Scientist: The target is a cell wall hydrolase from Xanthomonadales: MTLSLLLWAALVAPTSIADPMCLATTIYLEARDQPIQGQYAVAEVALRRLESKRYGATVCAVVLQPGQFAPSMVSGKMQIKNQQAWNRAWRIAVDSLRLAQLPQRMRPSVVPGADHFFAFNTVLPKWAVGTPVATIGDHAFYNLR

The starting minibinder is: PRLFAFGERNGRSVFLFYDDDDGEYVVVVIDRDDNMYFFEADTYDDAFRIYRRLLDGDFDDFI

Structure prediction before any mutation:
Amino acid sequence: MTLSLLLWAALVAPTSIADPMCLATTIYLEARDQPIQGQYAVAEVALRRLESKRYGATVCAVVLQPGQFAPSMVSGKMQIKNQQAWNRAWRIAVDSLRLAQLPQRMRPSVVPGADHFFAFNTVLPKWAVGTPVATIGDHAFYNLR
Amino acid sequence: PRLFAFGERNGRSVFLFYDDDDGEYVVVVIDRDDNMYFFEADTYDDAFRIYRRLLDGDFDDFI
């Protein structure tokens, strides 16, 4: 199955299915080779952006913003080739969306307040200054608010 | 891409798509426990058979 089909399917699916489709695609592309905590951390960043209302009104709108998350750069040739990594990303997406329904004081967090991250194997972003909220696997997480 | 069928039964949601980029039919199921599985088929008839079985809850040959 191509990732382009999956993101198109999110446009025609009910929101309860579209939200985890878009979030799981983000986790799969950004963090499938990272520790489980790092995969949850990526989901937290996306959902914190959604809650802020600065980046879009739906999970899909947030993760499809040009240049912000990997789903915005999906081509028609990109495929889900690692089924186990996809199943994990999907489960984490569903779990993260359920946790986001809780009052904020009751939500566990691996990266409190983080709304940005970058991978160490990329060029250091200009905004990545000071102490990160956390480093998990190959990612550094930042609160830029 | 195209959506050929969508059904919901007993807490399951099942979709039958055609993937233009792969040239294959794709059946996607979300089960009662919110697990997602997908299955590819070369023909509409094979994909529709998979779609109907998953919608009816017949997972034994697939999962």

Colleague: All structures and outcomes here are computed predictions, untested by experiment.

Scientist: What happens with binder swaps Leu3→Asp and Phe38→Trp?

Colleague: Predicted affinity decreases sharply. On strand 1, Leu3 rests against target Trp8, whereas the charged aspartate finds no steady partner. On strand 4, Trp38 keeps phenylalanine's contacts with target Met1, Ile80, Gln83 and Trp86. That suggests the lost leucine matters, though neither swap is isolated.

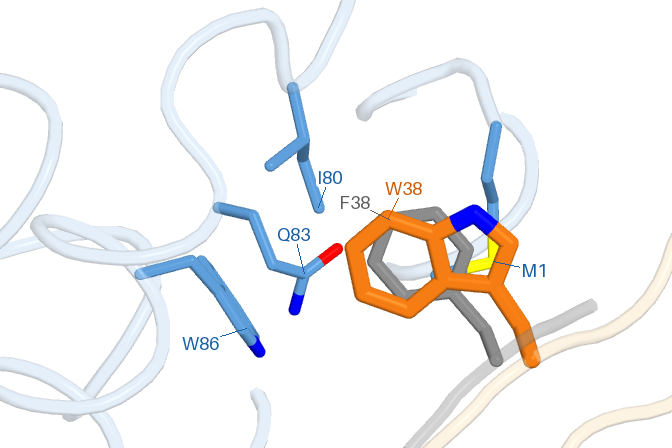
Binder Phe38→Trp is shown by target Met1, Ile80, Gln83 and Trp86, with the old side chain gray, the new orange and target residues blue. Here and below, any dashes link polar atoms that lie close in one sampled model; the text counts only contacts that most of the models share.

Scientist: And Phe17→Gln with Ile30→Gly?

Colleague: This is a far poorer predicted binder, with no reliable placement. In the baseline, Phe17 on strand 2 covers target Leu5, Trp8 and Ala9, while Ile30 on strand 3 meets target Ile17 and Trp90. The swaps probably strip two hydrophobic patches at once.

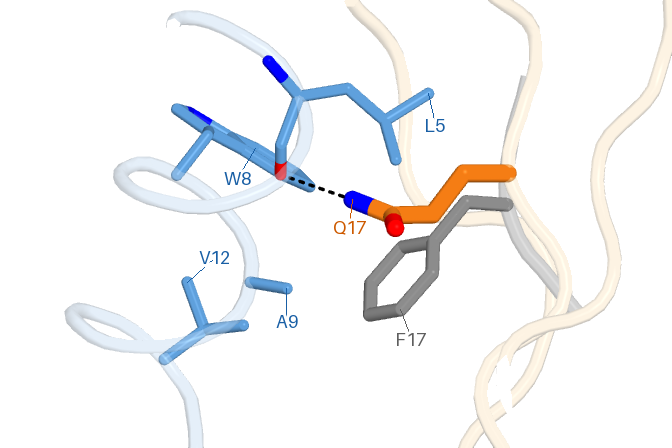
Binder Phe17→Gln appears with target Leu5, Trp8, Ala9 and Val12.

Scientist: What about Phe15→Val and Asp34→Lys?

Colleague: Predicted affinity decreases greatly. Valine loses Phe15's faint touch on target Ile17. On strand 4, Lys34 keeps a backbone hydrogen bond to target Trp90 but loses the Val94 contact and Arg98 salt bridge. A positive charge near that arginine may be unfavorable.

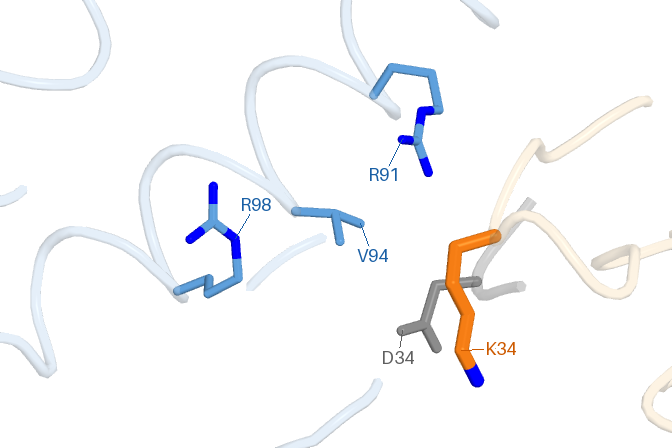
Binder Asp34→Lys appears with target Arg91, Val94 and Arg98.

Scientist: How do Pro1→Phe, Leu3→Met and Met36→Gln fare?

Colleague: They give a much poorer predicted binder. Its placement is too uncertain to read new contacts. Originally, Pro1 and Leu3 flank target Trp8, and Met36 on strand 4 lies against target Trp86 and Trp90, rings that a polar amide may suit less well.

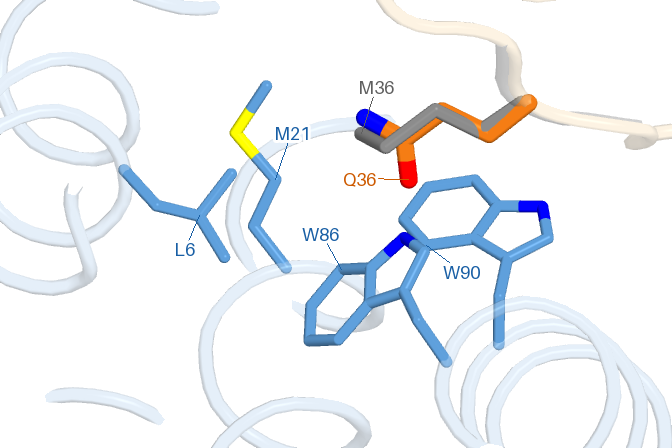
Binder Met36→Gln is overlaid on the earlier pose, by target Leu6, Met21, Trp86 and Trp90.

Scientist: Asn35→Asp and Glu40→Phe, both on strand 4?

Colleague: Predicted affinity decreases steeply. Asp35 turns a hydrogen bond with target Arg91 into a salt bridge and also bonds to Asn87. Phe40 touches target Met1 but cannot make glutamate's hydrogen bond to its backbone, and binder Phe38 leaves target Ile80 and Gln83. Those losses may outweigh the gains.

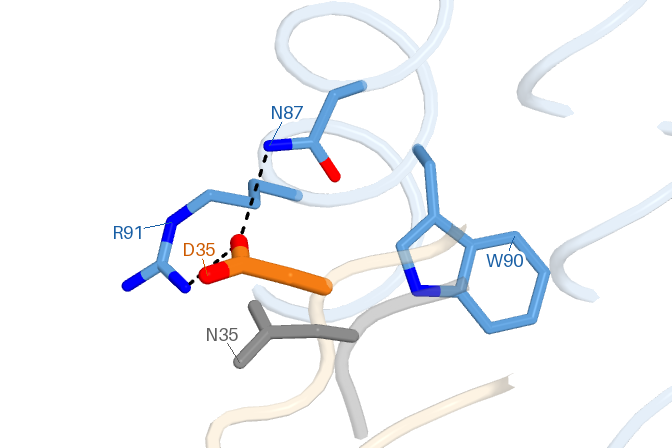
Binder Asn35→Asp appears with target Asn87, Trp90 and Arg91.

Scientist: What do Arg2→Lys and Met36→Phe do?

Colleague: Predicted affinity increases, and this becomes the baseline. Position 2 only grazes target Trp8 either way. Phe36 retains target Trp86 and Trp90 and reaches Met1 and Leu6, so the ring plausibly fills this hydrophobic space better, though the swaps come together. Binder Phe6 also gains target Pro14, and binder Val28 gains target Met1.

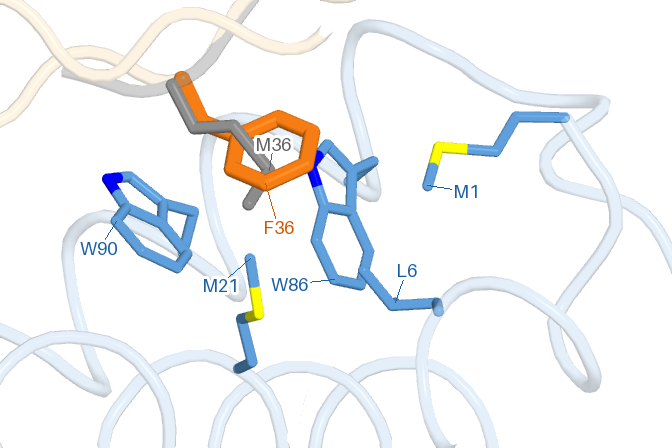
Binder Met36→Phe appears with target Met1, Leu6, Met21, Trp86 and Trp90.

Scientist: And a round with Val26→Ile and Phe38→Ile?

Colleague: The result is a far poorer predicted binder. Both positions keep target Met1, but Ile26 on strand 3 loses target Leu5, and Ile38 loses target Ile80. Hydrophobicity alone seems insufficient without a matching shape.

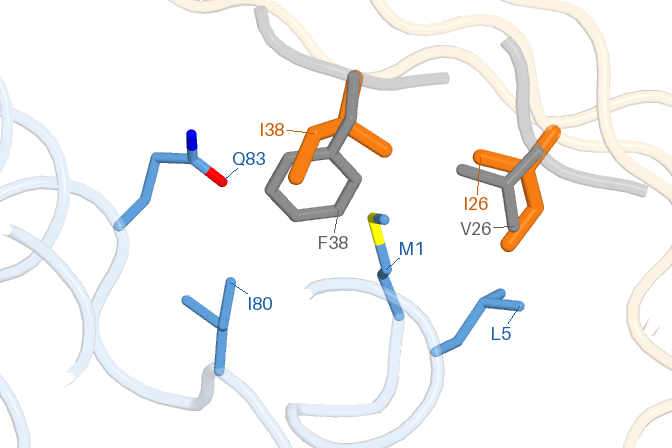
Binder Phe38→Ile and Val26→Ile appear with target Met1, Leu5, Ile80 and Gln83.

Scientist: What about Pro1→Gly with Asp34→Gln?

Colleague: Predicted affinity is about unchanged, so the baseline stays. Glycine only brushes target Leu5 and Trp8, where proline nestles. Gln34 holds target Trp90 and Val94 but gives up the Arg91 hydrogen bond and the Arg98 salt bridge, which suggests both are dispensable.

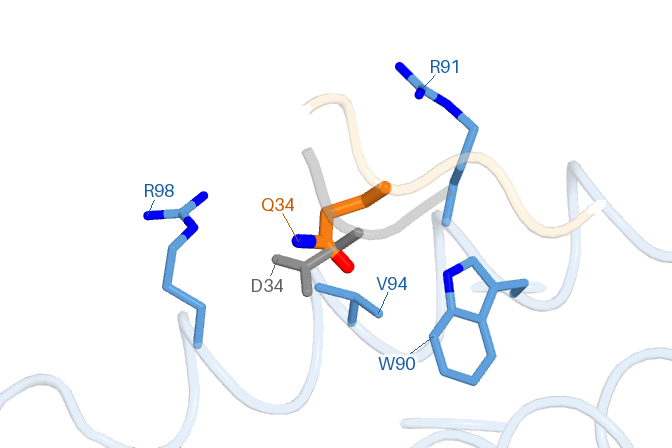
Binder Asp34→Gln appears with target Trp90, Arg91, Val94 and Arg98.

Scientist: Pro1→His, Asp34→Asn and Tyr37→Trp?

Colleague: This is a comparable predicted binder and is not kept. His1 adds hydrogen bonds to target Ser4 and the Leu5 backbone, and Trp37 newly reaches target Asn87. Asn34 loses the bridge to target Arg98, and binder Ile30 leaves target Ile17. Gains and losses may cancel.

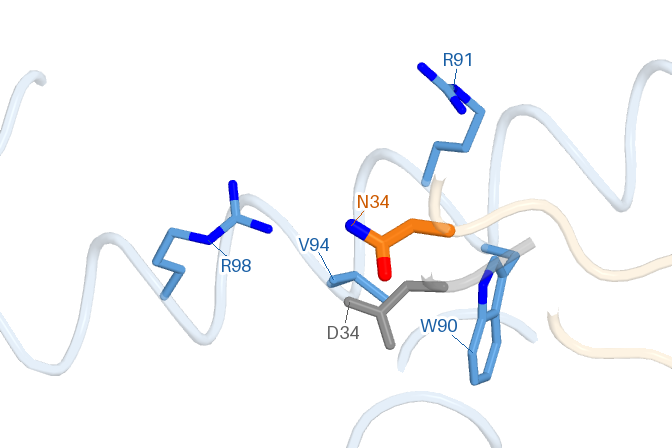
Binder Asp34→Asn appears with target Trp90, Arg91, Val94 and Arg98.

Scientist: How about Phe17→His and Glu40→Asp?

Colleague: There is a large decrease in predicted affinity. The binder shifts, with His17 meeting target Met106 and Pro108 instead of Leu5, Trp8 and Ala9. The shorter Asp40 loses the bond to target Met1. Histidine may be too polar for the original patch.

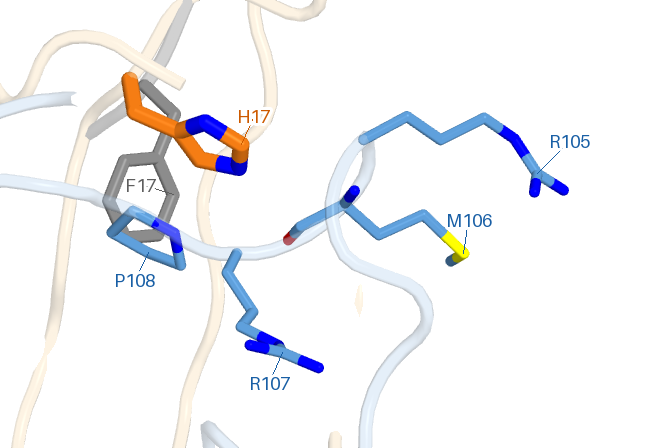
Binder Phe17→His appears by target Arg105, Met106, Arg107 and Pro108, with the old binder overlaid on the new pose.

Scientist: And Asp33→Glu with Asn35→Glu?

Colleague: Predicted affinity decreases. Loop residue 33 loses its backbone hydrogen bond to target Arg91, while Glu35 forms a salt bridge with that arginine and bonds to target Asn87. Again, an added charge pair brings no net benefit in combination.

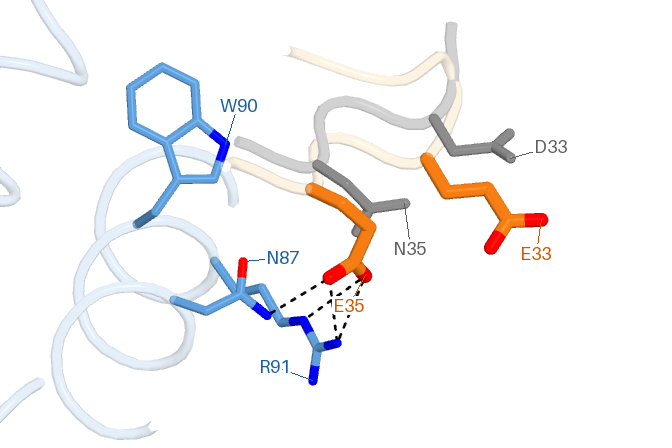
Binder Asn35→Glu and Asp33→Glu appear with target Asn87, Trp90 and Arg91.

Scientist: What comes of Pro1→His, Phe17→Leu and Tyr18→Trp?

Colleague: They make a better predicted binder, and all three enter the baseline. His1 keeps proline's contacts and hydrogen-bonds to target Ser4 and the Leu5 backbone. Leu17 retains target Leu5 and Ala9 but releases Trp8, while position 18 still only skims target Leu5. Binder Phe6 gains target Ile17, and binder Phe15 gains target Met21. The sheet may settle more snugly, but no single swap earns the credit.

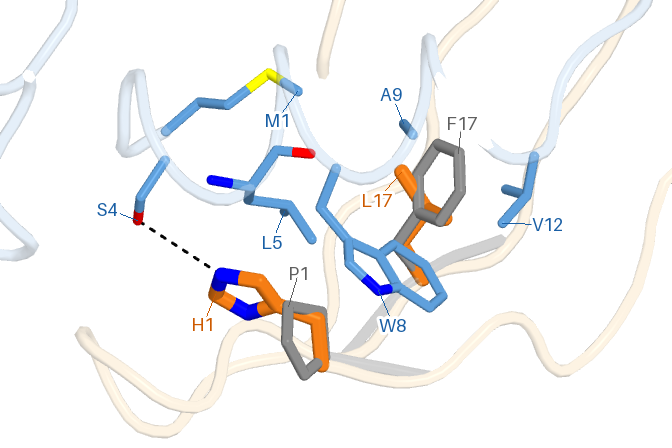
Binder Phe17→Leu and Pro1→His appear with target Ser4, Leu5, Trp8 and Ala9.

Scientist: Then His1→Trp and Lys2→Phe?

Colleague: Predicted affinity decreases sharply. Trp1 still bonds to target Ser4 and adds Met1, but loses the Leu5 backbone bond. Binder positions 2 and 3 leave target Trp8, and binder Phe6 leaves target Pro14 and Ile17. The bulky pair may dislodge strand 1.

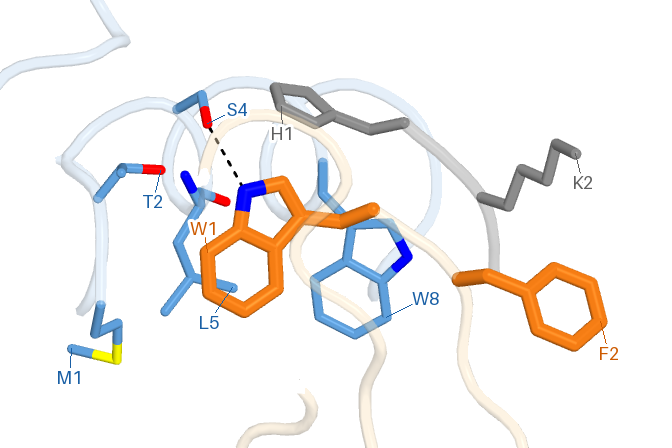
Binder His1→Trp and Lys2→Phe appear with target Met1, Ser4, Leu5 and Trp8.

Scientist: What about Leu3→Tyr and Glu24→Gln?

Colleague: That is a poorer predicted binder. Tyr3 keeps target Trp8 and adds Val12, while Gln24 on strand 3 loses a marginal contact with target Met1. Binder Phe15 and Leu17 lose target Met21 and Ala9 respectively, so the larger ring may disturb neighboring packing.

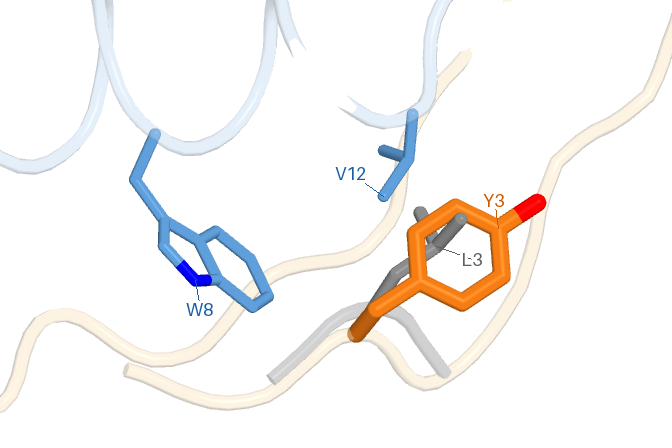
Binder Leu3→Tyr appears with target Trp8 and Val12.

Scientist: And a round pairing Leu3→Asp with Phe38→Asn?

Colleague: Predicted affinity decreases greatly. Asp3 again abandons target Trp8. Asn38 keeps target Met1 and trades Ile80 for a hydrogen bond to Gln83, probably poor compensation for two lost hydrophobic contacts.

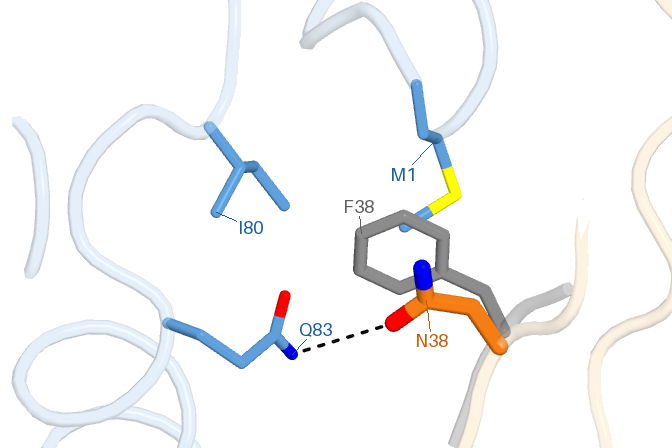
Binder Phe38→Asn appears with target Met1, Ile80 and Gln83.

Scientist: How do Ile30→Ser and Asp33→Ser fare?

Colleague: They yield a much poorer predicted binder. Ser30 touches target Trp90 but no longer Ile17, and Ser33 loses the backbone bond to target Arg91. Like glycine earlier, serine seems too small to span the patch at position 30.

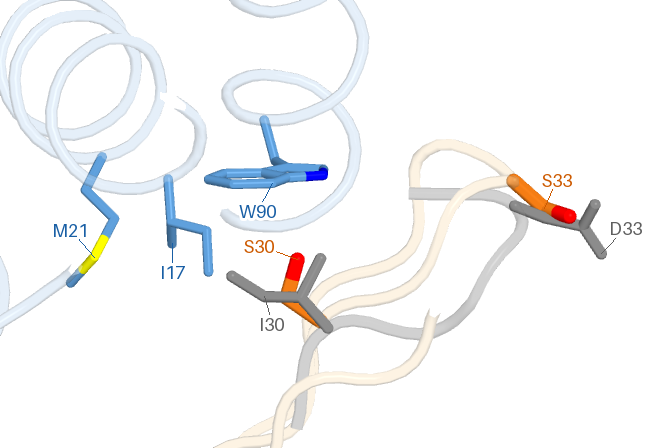
Binder Ile30→Ser and Asp33→Ser appear with target Ile17, Met21 and Trp90.

Scientist: Leu3→Ile, Asp34→Gln and Phe38→Leu?

Colleague: Predicted affinity decreases steeply. Ile3 keeps target Trp8, Gln34 loses target Arg98, and Leu38 loses target Ile80. Binder His1 also drops its bond to target Leu5. Since Gln34 is tolerated in an earlier round, suspicion falls on the two hydrophobic swaps.

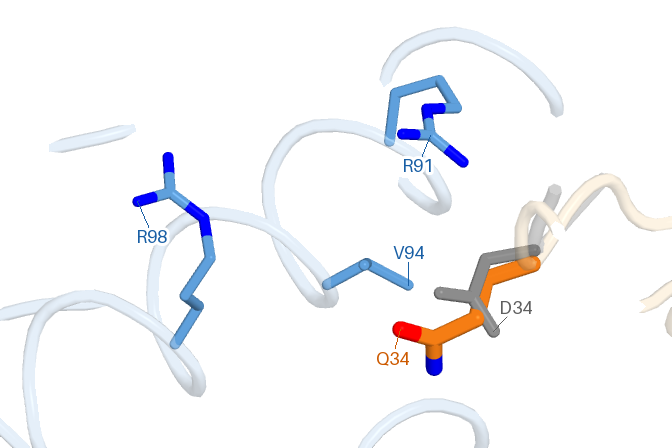
Binder Asp34→Gln appears with target Arg91, Val94 and Arg98.

Scientist: What about Leu17→Met, Asp19→Thr and Asn35→Trp?

Colleague: This is a far poorer predicted binder. Met17 regains target Trp8, but Thr19 on strand 2 loses aspartate's hydrogen bonds to the side chain and backbone of target Thr2. Trp35 forfeits the bond to target Arg91 and merely grazes Asn87 and Trp90. Losing these polar anchors is a plausible cause.

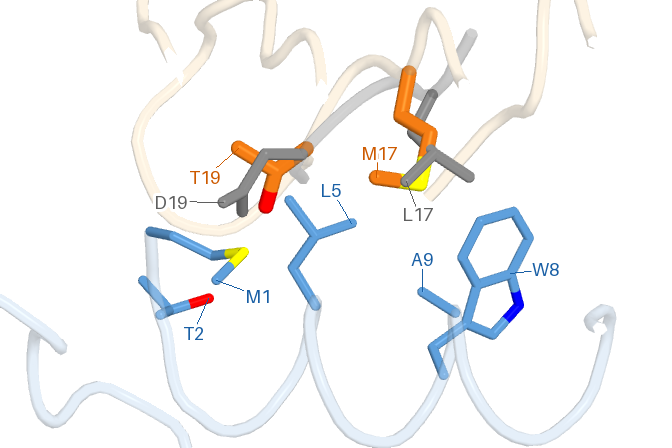
Binder Leu17→Met and Asp19→Thr appear with target Thr2, Leu5, Trp8 and Ala9.

Scientist: Which design is best overall?

Colleague: The baseline carrying Pro1→His, Arg2→Lys, Phe17→Leu, Tyr18→Trp and Met36→Phe. It is a better predicted binder than the start, with a confidently modelled interface: HKLFAFGERNGRSVFLLWDDDDGEYVVVVIDRDDNFYFFEADTYDDAFRIYRRLLDGDFDDFI

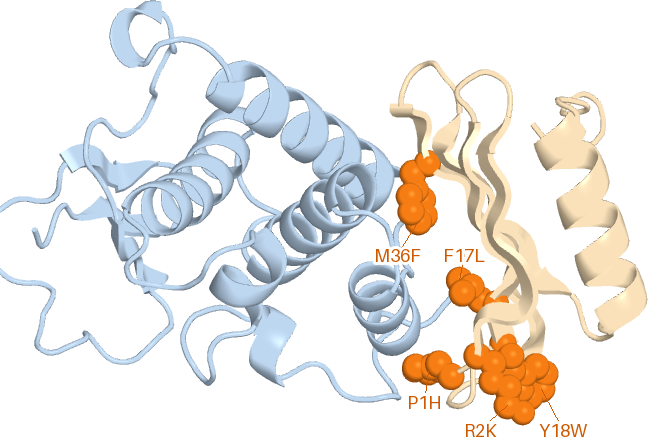
The final complex shows the target pale blue, the binder pale orange and side chains changed from the start as orange spheres.

Scientist: So what does this target want from a binder?

Colleague: The predictions favor a closely fitted hydrophobic sheet face. That means Phe36 against target Leu6, Met21, Trp86 and Trp90; Phe38 against target Met1 and Ile80; and Phe6, Phe15 and Ile30 around target Ile17. Binder Leu3, Leu17 and Val26 cover the target's Leu5, Trp8 and Ala9 patch.

Around that face, they favor hydrogen bonds: binder His1 to target Ser4 and Leu5, Asp19 to target Thr2, Glu40 to target Met1, and Asn35 and the Asp33 backbone to target Arg91. Position 34 appears to accept an acid or a neutral amide.

Because swaps come in groups, the warnings are inferences. The predictions disfavor polar or tiny residues in the hydrophobic face, reshaping Leu3 or Phe38, paired bulky rings at positions 1 and 2, lysine at 34, and new salt bridges gained at the cost of existing contacts.